The target is the addiction module toxin RelE from Atribacter laminatus.

Target sequence: MCYIIGEPLMKIVFFPSEIRPNSRKYVEDKLSNISKKYPKFISLFEEIIHNLGKDYGREQFKIYQKIETITNLGDGLWELRCPKQSKSAVLRVYFAFSNLENNKIVLLDCEVKTDRKAKTRNAKKRLIEYRRWEEEEI

Starting nanobody, numbered sequentially along the chain: EVQLQASGGGLVQPGGSLRLSCAASGITVSSFAMSWYRQAPGKQREVVATIFSGGNTNYQDSVEGRFTISRDMAKNTVYLQMNSLKPEDTAVYFCNAARLWDRSLNYWGQGTQVTVSS

The predicted pose of the binder on its target:
Amino acid sequence: MCYIIGEPLMKIVFFPSEIRPNSRKYVEDKLSNISKKYPKFISLFEEIIHNLGKDYGREQFKIYQKIETITNLGDGLWELRCPKQSKSAVLRVYFAFSNLENNKIVLLDCEVKTDRKAKTRNAKKRLIEYRRWEEEEI
Amino acid sequence: EVQLQASGGGLVQPGGSLRLSCAASGITVSSFAMSWYRQAPGKQREVVATIFSGGNTNYQDSVEGRFTISRDMAKNTVYLQMNSLKPEDTAVYFCNAARLWDRSLNYWGQGTQVTVSS
């Protein structure tokens, strides 16, 4: 597992663009649609990613973990919540760190839900495919 | 065609103030993360302040408390109010409009020079 290491810029890629560059932009399209209905959630997401990309992102990552904005779901899968907790809707972004580059994350899936159960099946399946692709690139 | 027109730079003494303006056309400023970047000679371009699509703001540590980013929706313009200016703030300042999930939507204005000198 790679950690964010206080790099000035963090590279973000969207599944499956590196594996299939001409595929539909499903994750990007979901984020775009969410931004229209939930602009404040998307703004928080943008700000969190921006902070993680600053020179001190390692410290900020620890803070986000402590307050449960970012959660380790195990097996290399991570969740970002905007807002971190709500009785109404919550944006959840599922991501993983690149095994090939220290300052890179791949966004695997996202959803806005009102209940507390995360639907991680797509993200887990996509992570398995992404890890296989990374092994072939070595 | 998207254009970001940055203005308001100049020469100012330490402790002085300037206000930068970034007038946007071809986009709506509230649909983007709008940022001010600066680049001093021989240094990498760095983000100074950002106003995100929902209105929340973020600042580089060295300018927090001194600089304020804001926007005027009616004029489709983003501002950077710079107070208590220091020689270290000397740089070319650039306006940026970006959308995190669509890297093709990333626009830059031309720079405006800010010089803080006795």
């Amino acid at each position: 597992m790679c950690y964010i290491i206080g790099e000035p810029l963090m590279k973000i890629v969207f599944f499956p663009s590196e594996i299939r560059p001409n595929s539909r932009k499903y994750v990007e399209d979901k984020l775009s649609n969410i931004s229209k209905k939930y602009p404040k959630f998307i703004s928080l997401f943008e700000e969190i990613i921006h902070n993680l990309g600053k020179d001190y992102g390692r410290e900020q990552f620890k803070i986000y973990q402590k307050i449960e904005t970012i959660t380790n779901l195990g097996d290399g899968l991570w969740e970002l919540r905007c807002p971190k907790q709500s009785k109404s809707a919550v944006l959840r972004v599922y991501f993983a760190f690149s095994n090939l580059e220290n300052n890179k994350i791949v966004l695997l899936d996202c959803e806005v839900k009102t209940d507390r159960k995360a639907k991680t099946r797509n993200a887990k399946k996509r992570l398995i495919e992404y890890r296989r692709w990374e092994e072939e690139e070595i | 065609e998207v254009q970001l027109q940055a203005s308001g730079g100049g020469l100012v003494q330490p402790g002085g103030s300037l206000r930068l303006s970034c007038a946007a056309s071809g986009i709506t400023v509230s649909s983007f993360a709008m940022s001010w970047y600066r680049q001093a000679p021989g240094k990498q371009r760095e983000v100074v302040a950002t106003i995100f699509s929902g209105g929340n703001t973020n600042y580089q540590d060295s300018v927090e408390g001194r600089f304020t980013i804001s926007r005027d929706m009616a004029k489709n313009t983003v501002y950077l109010q710079m107070n208590s200016l220091k020689p270290e703030d000397t740089a070319v300042y650039f306006c940026n409009a970006a959308r995190l999930w669509d890297r093709s939507l990333n626009y830059w204005g031309q720079g405006t020079q800010v010089t803080v000198s006795s």

All structures and effects on binding described here are computational predictions, not laboratory measurements.

## Variant 1: F52M/N56D

In the binder's CDR2, F52 lies against target helix residues E46, E47 and H50, while N56 hydrogen-bonds to target S43 and E47. With F52M/N56D, the design ranks far lower than the start, which remains the working design. The model cannot place the variant reliably. Losing the ring and bringing a negative charge toward E47 may both contribute.

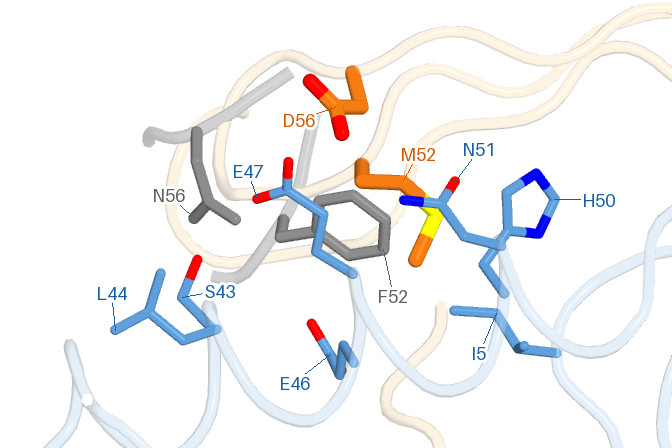
F52M/N56D near target S43, E46, E47 and H50, with old side chains gray, new ones orange and target residues blue. Throughout, dashed lines are the polar contacts of just the one model drawn; the text goes by what most predictions agree on, which may be fewer bonds.

## Variant 2: N56R/N58W/A98F

Binder N56 hydrogen-bonds to target S43 and E47, and binder N58 meets target H50 and hydrogen-bonds to N51 and K54. A98 in CDR3 has no stable contact. The variant comes out ahead in the prediction and becomes the working design.

In a shifted pose, R56 forms a salt bridge with target E47, W58 rests on target H50 and K54, and F98 grazes target I49. Framework V47 loses its contact with H50. Charge pairing and a broader aromatic surface plausibly help, though no change is tested alone.

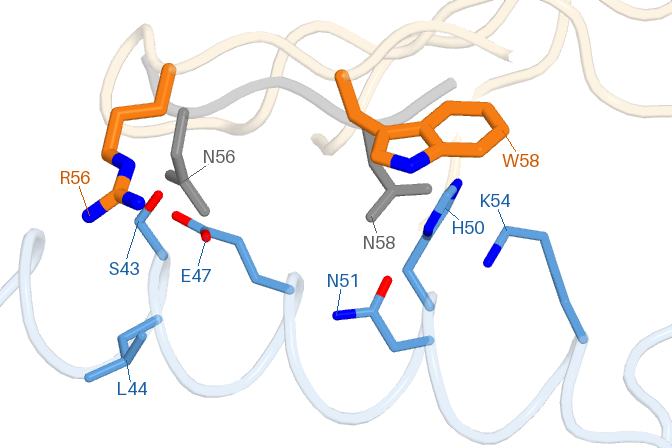
N56R/N58W beside target S43, E47, H50, N51 and K54.

## Variant 3: F52V/G54D/F98L

Binder F52 covers target E46, E47 and H50, the G54 backbone in CDR2 hydrogen-bonds to target S43, and binder F98 brushes target I49. The calculation disfavors this combination, and it is dropped. The binder docks differently, with V52 on target I67, L98 on target Q60, I63 and Y64, and D54 lacking a steady partner. A smaller side chain and an added acid may suit the original acidic patch poorly.

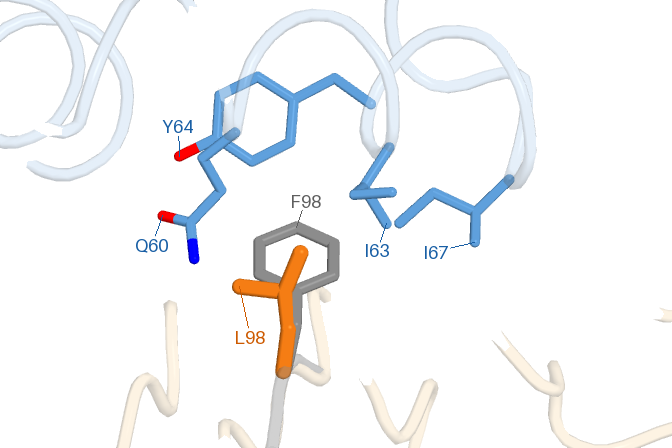
F98L near target Q60, I63, Y64 and I67, with the old binder superimposed on the new pose.

## Variant 4: S35F/F52L

S35 in the binder's CDR1 has no lasting target contact, whereas F52 sits on target E46, E47 and H50. The modelled interface deteriorates sharply, and no dependable arrangement emerges. Leucine may be a poor substitute for a flat ring, or the bulk at binder position 35 may disturb the nanobody itself.

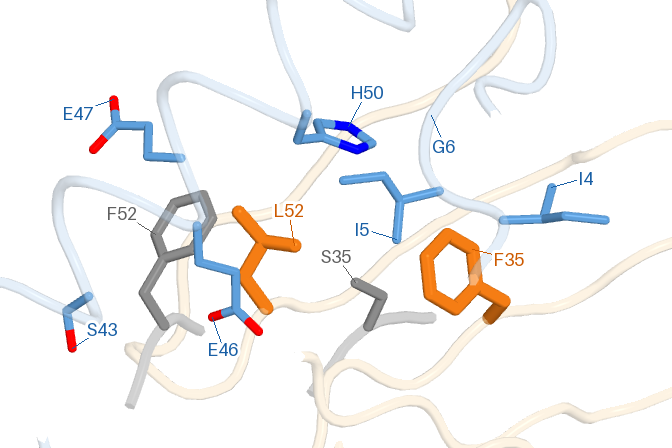
S35F/F52L with target I5, E46, E47 and H50.

## Variant 5: T50S/F52S

T50 in CDR2 touches and hydrogen-bonds to target H50, which binder F52 also contacts along with E46 and E47. The double serine variant ranks far lower, and its placement is uncertain. Both changes shrink side chains, probably stripping away the packing around the histidine.

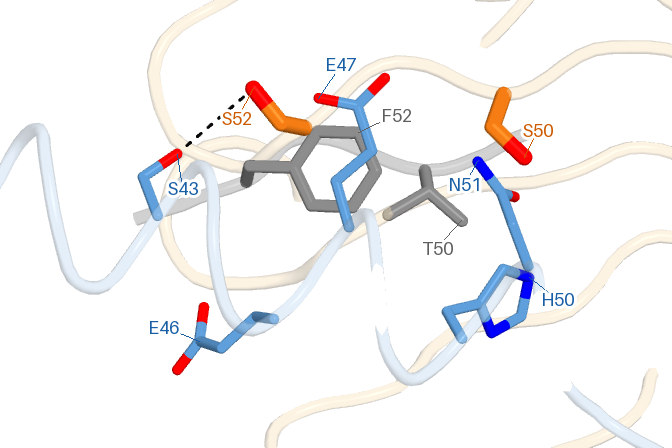
T50S/F52S near target E46, E47 and H50.

## Variant 6: F52H

Only binder F52, the ring over target E46, E47 and H50, changes here. Histidine is strongly disfavored by the calculation, which finds no convincing complex. This isolates position 52 as sensitive and suggests that a smaller, more polar ring cannot reproduce phenylalanine's packing.

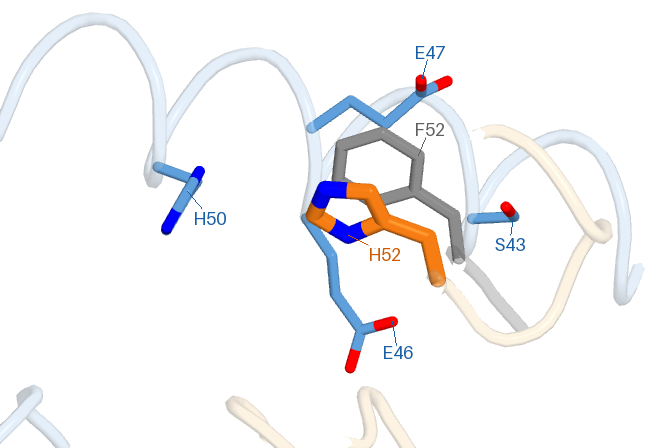
F52H facing target S43, E46, E47 and H50.

## Variant 7: W58S/W101R

Binder W58 rests on target H50 and K54, and W101 in CDR3 nestles among target helix residues E28, L31, S32, S35 and I42. Replacing both puts the variant far behind in the prediction, without a trustworthy pose. The loss of two broad packing surfaces is the likely cause, although their contributions cannot be separated.

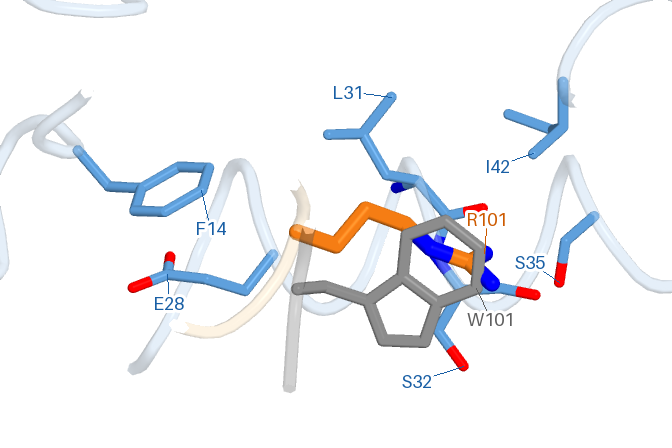
W101R among target E28, L31, S32, S35 and I42, with the variant superimposed on the earlier pose.

## Variant 8: S35N/T50M/S53Y

Binder S35 has no regular target partner, T50 hydrogen-bonds to target H50, and S53 in CDR2 holds target E46 through backbone and side-chain hydrogen bonds. The variant ranks much lower, and the model cannot settle its position. Larger residues at 50 and 53 may disrupt these close polar contacts.

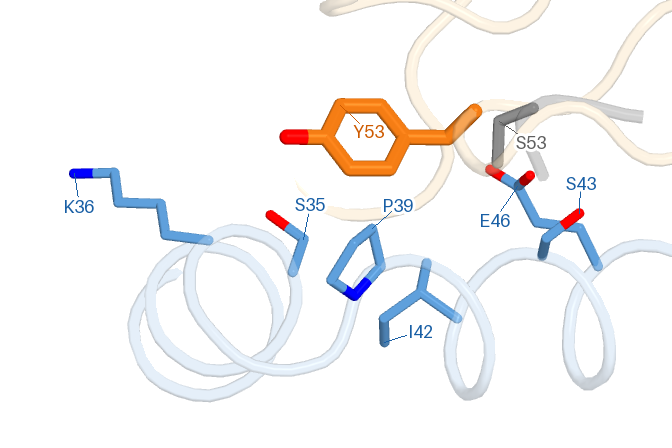
S53Y near target I42, S43 and E46.

## Variant 9: W58V/L100M

Binder W58 contacts target H50 and K54, while L100 in CDR3 touches target I12 and F45. The calculation heavily disfavors the pair and yields no reliable docking. Valine probably cannot span the surface that tryptophan covers, and the effect of methionine remains unresolved.

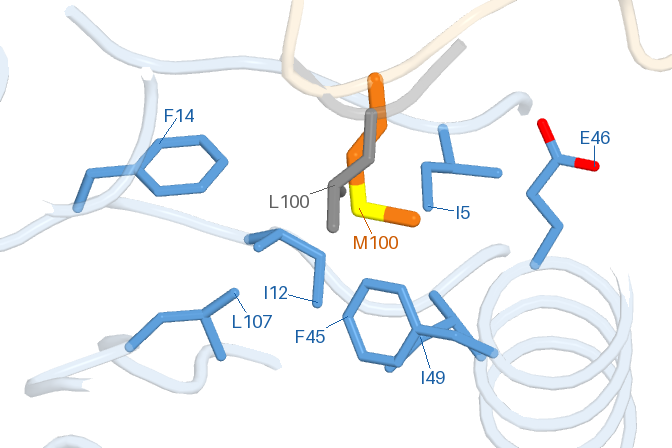
L100M among target I12, F14, F45 and I49.

## Variant 10: L100F/N106D

Binder L100 lies against target I12 and F45, and N106, also in CDR3, has no persistent contact. The ranking is essentially unchanged, so neither change is kept. The pose shifts and F100 reaches target F14, L31, F45 and I49. Binder W58 gains a hydrogen bond to target Y56, and W101 adds target F14. This hydrophobic patch appears to accept a larger residue, but the added contacts bring no net advantage.

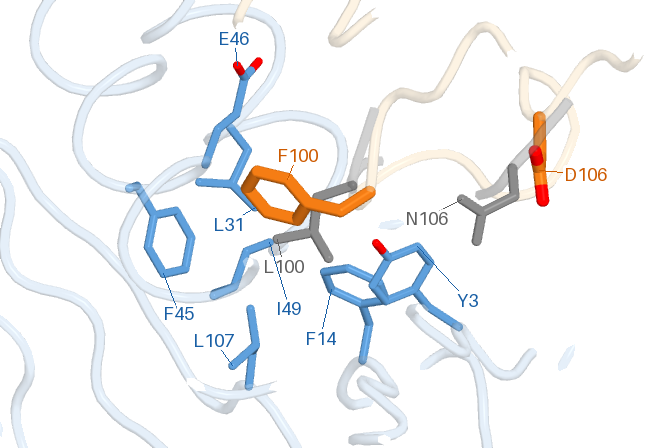
L100F/N106D with target F14, L31, F45 and I49.

## Variant 11: R103K/L105D

Neither R103 nor L105, both in CDR3, contacts the target consistently in the working design. The modelled interface improves, and both changes are carried forward.

After a shift in pose, K103 touches target M1 and makes a backbone hydrogen bond to target Y3, although it also approaches the like charge of target K25. D105 finds no steady partner. Binder W58 gains a hydrogen bond to target Y56, while F98 and L100 pick up target I5 and Y3, respectively. The benefit may come from this wider reseating, which cannot be assigned to either change.

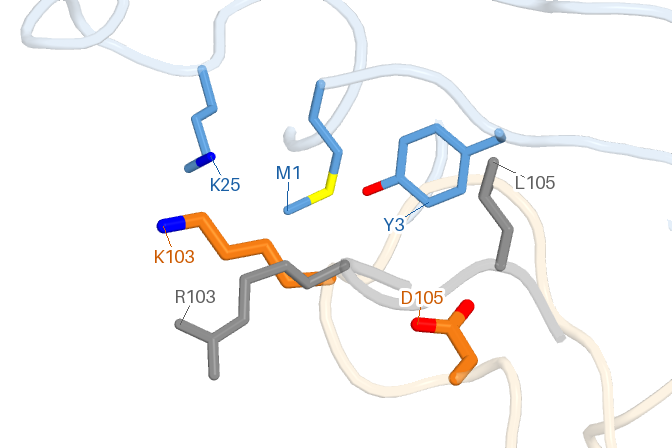
R103K/L105D near target M1, Y3 and K25.

## Variant 12: L100I

Binder L100 now contacts target Y3, I12, F14, F45 and I49. With isoleucine there, the variant ranks higher and becomes the working design. The pose shifts again, I100 sits against target F45 and E46, and binder K103 loses both its contacts with target M1 and Y3 and its proximity to K25. A better fit of the branched side chain or relief of charge repulsion might help, but the contacts alone do not explain the gain.

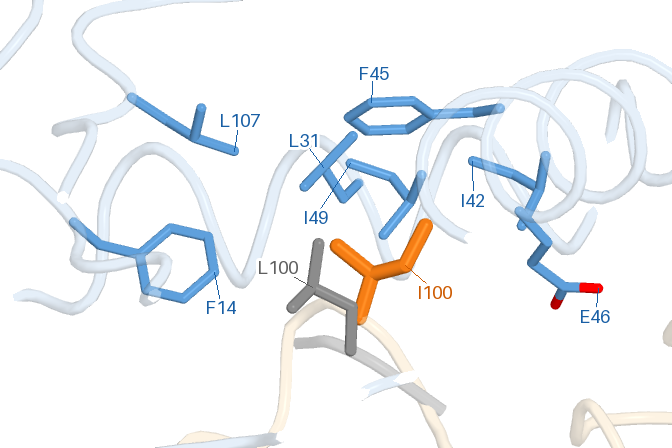
L100I beside target F14, F45, E46 and I49.

## Variant 13: A33K

A33 in the binder's CDR1 lies against target E46. Lysine comes out about level in the prediction, and alanine is retained. K33 only skims E46 and forms no salt bridge, suggesting that an opposite charge adds little without suitable geometry.

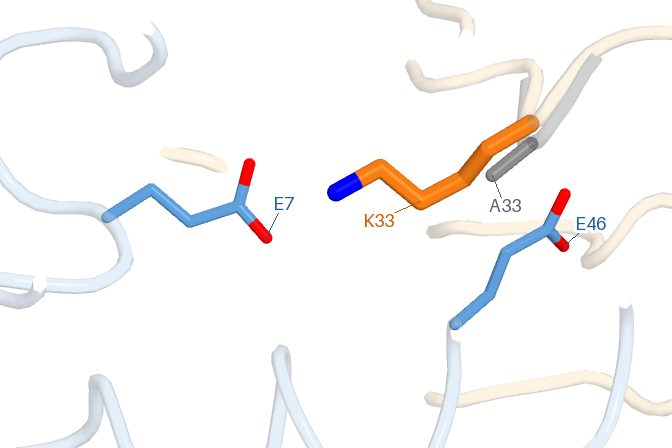
A33K with target E7 and E46.

## Variant 14: F52Y/S53K

Binder F52 covers target E46, E47 and H50, and its neighbor S53 hydrogen-bonds to E46. The modelled interface deteriorates greatly, leaving the binder's position unresolved. Despite its complementary charge, lysine may be unable to replace serine's short hydrogen bond, and the tyrosine hydroxyl may add a cost.

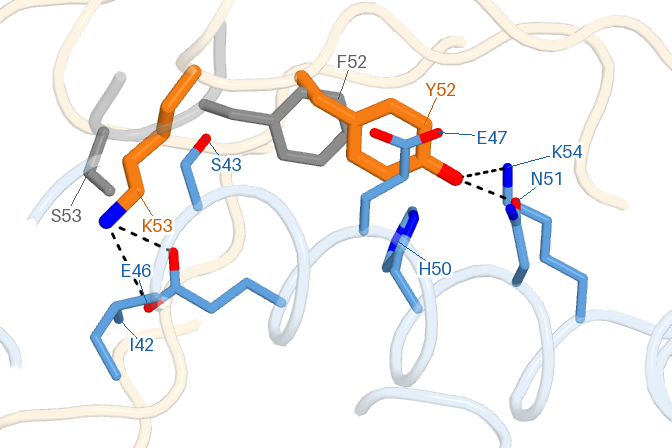
F52Y/S53K near target S43, E46, E47 and H50.

## Variant 15: R56Y/W58H

Binder R56 forms the salt bridge to target E47, and W58 leans on target H50 and K54. This variant falls far behind in the prediction, with no well-defined complex. Removing the charge pair while shrinking the aromatic surface probably undermines CDR2's modelled hold on the helix.

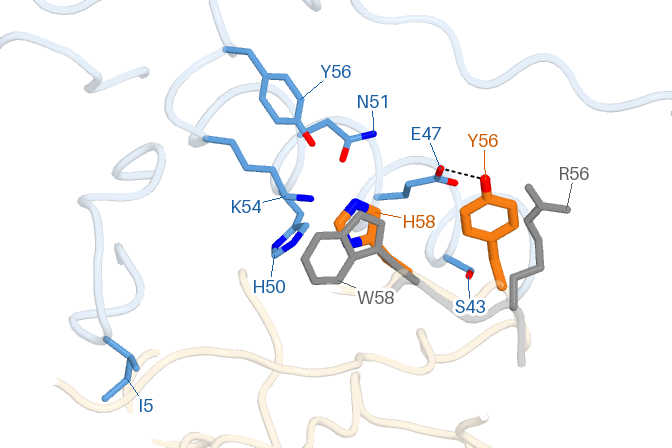
R56Y/W58H beside target E47, H50 and K54.

## Variant 16: T50Y/F52N/I100A

Binder T50 now only brushes target H50, F52 lies over target E46, E47 and H50, and I100 meets target F45 and E46. Together the changes rank far lower, and no credible pose results. Nonpolar surface lost from both CDR2 and CDR3 is a likely cause, perhaps compounded by crowding at binder position 50.

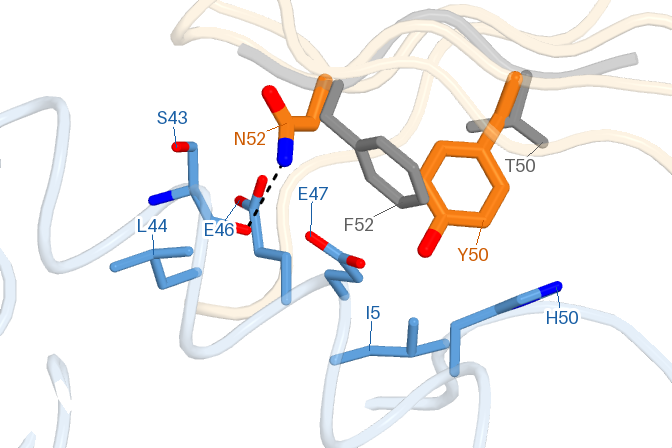
T50Y/F52N near target E46, E47 and H50.

## Variant 17: S35G/F52Y

Binder S35 still lacks a stable contact, and F52 rests on target E46, E47 and H50. The variant is disfavored by the calculation and is not kept. Y52 preserves those contacts and adds a hydrogen bond to H50, while binder F98 gains target Y3, so the contacts do not account for the decline. Burying a hydroxyl or loosening the nanobody with glycine could be responsible.

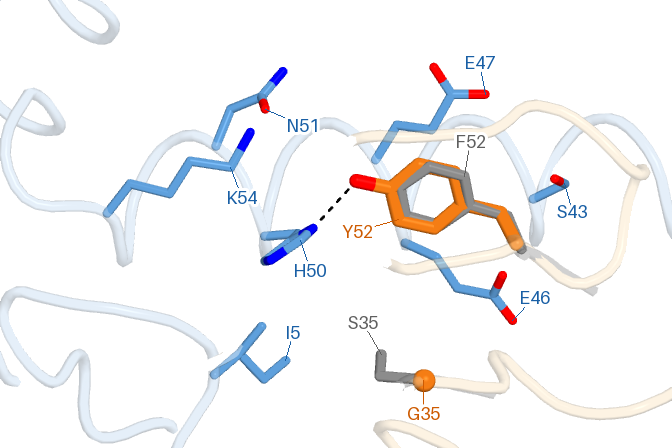
S35G/F52Y with target E46, E47 and H50.

## Best design and what the predictions favor

The best design is variant 12, which carries N56R/N58W/A98F/L100I/R103K/L105D. It ranks far higher than the start, and its interface is predicted with confidence.

Final sequence: EVQLQASGGGLVQPGGSLRLSCAASGITVSSFAMSWYRQAPGKQREVVATIFSGGRTWYQDSVEGRFTISRDMAKNTVYLQMNSLKPEDTAVYFCNAFRIWDKSDNYWGQGTQVTVSS

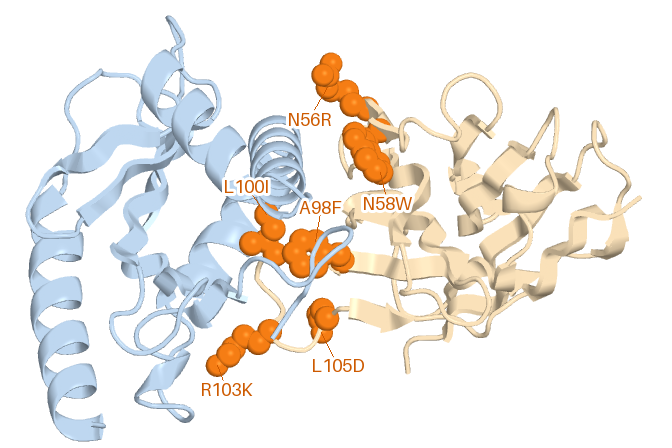
The final complex, with the target pale blue, the binder pale orange and side chains that differ from the start as orange spheres.

The predictions favor a CDR2 that follows the target helix from S43 to H50. Phenylalanine is preferred at binder position 52, over target E46, E47 and H50. Every variant replacing it ranks lower, although only histidine is tested alone. Beside it, the small binder residues S53 and G54 hydrogen-bond to target E46 and S43. The favored design also has a positive arginine at 56 for target E47 and a broad tryptophan at 58 for target H50 and K54.

In CDR3, the predictions favor hydrophobic side chains: isoleucine over leucine at 100, against target F45 and E46, and tryptophan at 101, among target E28, L31, S32, S35 and I42. Binder F98 and CDR1's A33 add packing on target C2 and E46, respectively. R103K/L105D helps as a pair, though neither residue keeps a steady contact in the final model.

The calculation argues against replacing F52, and against combinations that shrink W58, remove W101 or the charge of R56, enlarge S53, or place acids at binder positions 54 or 56. Extra contacts or a nearby opposite charge do not by themselves ensure better predicted binding.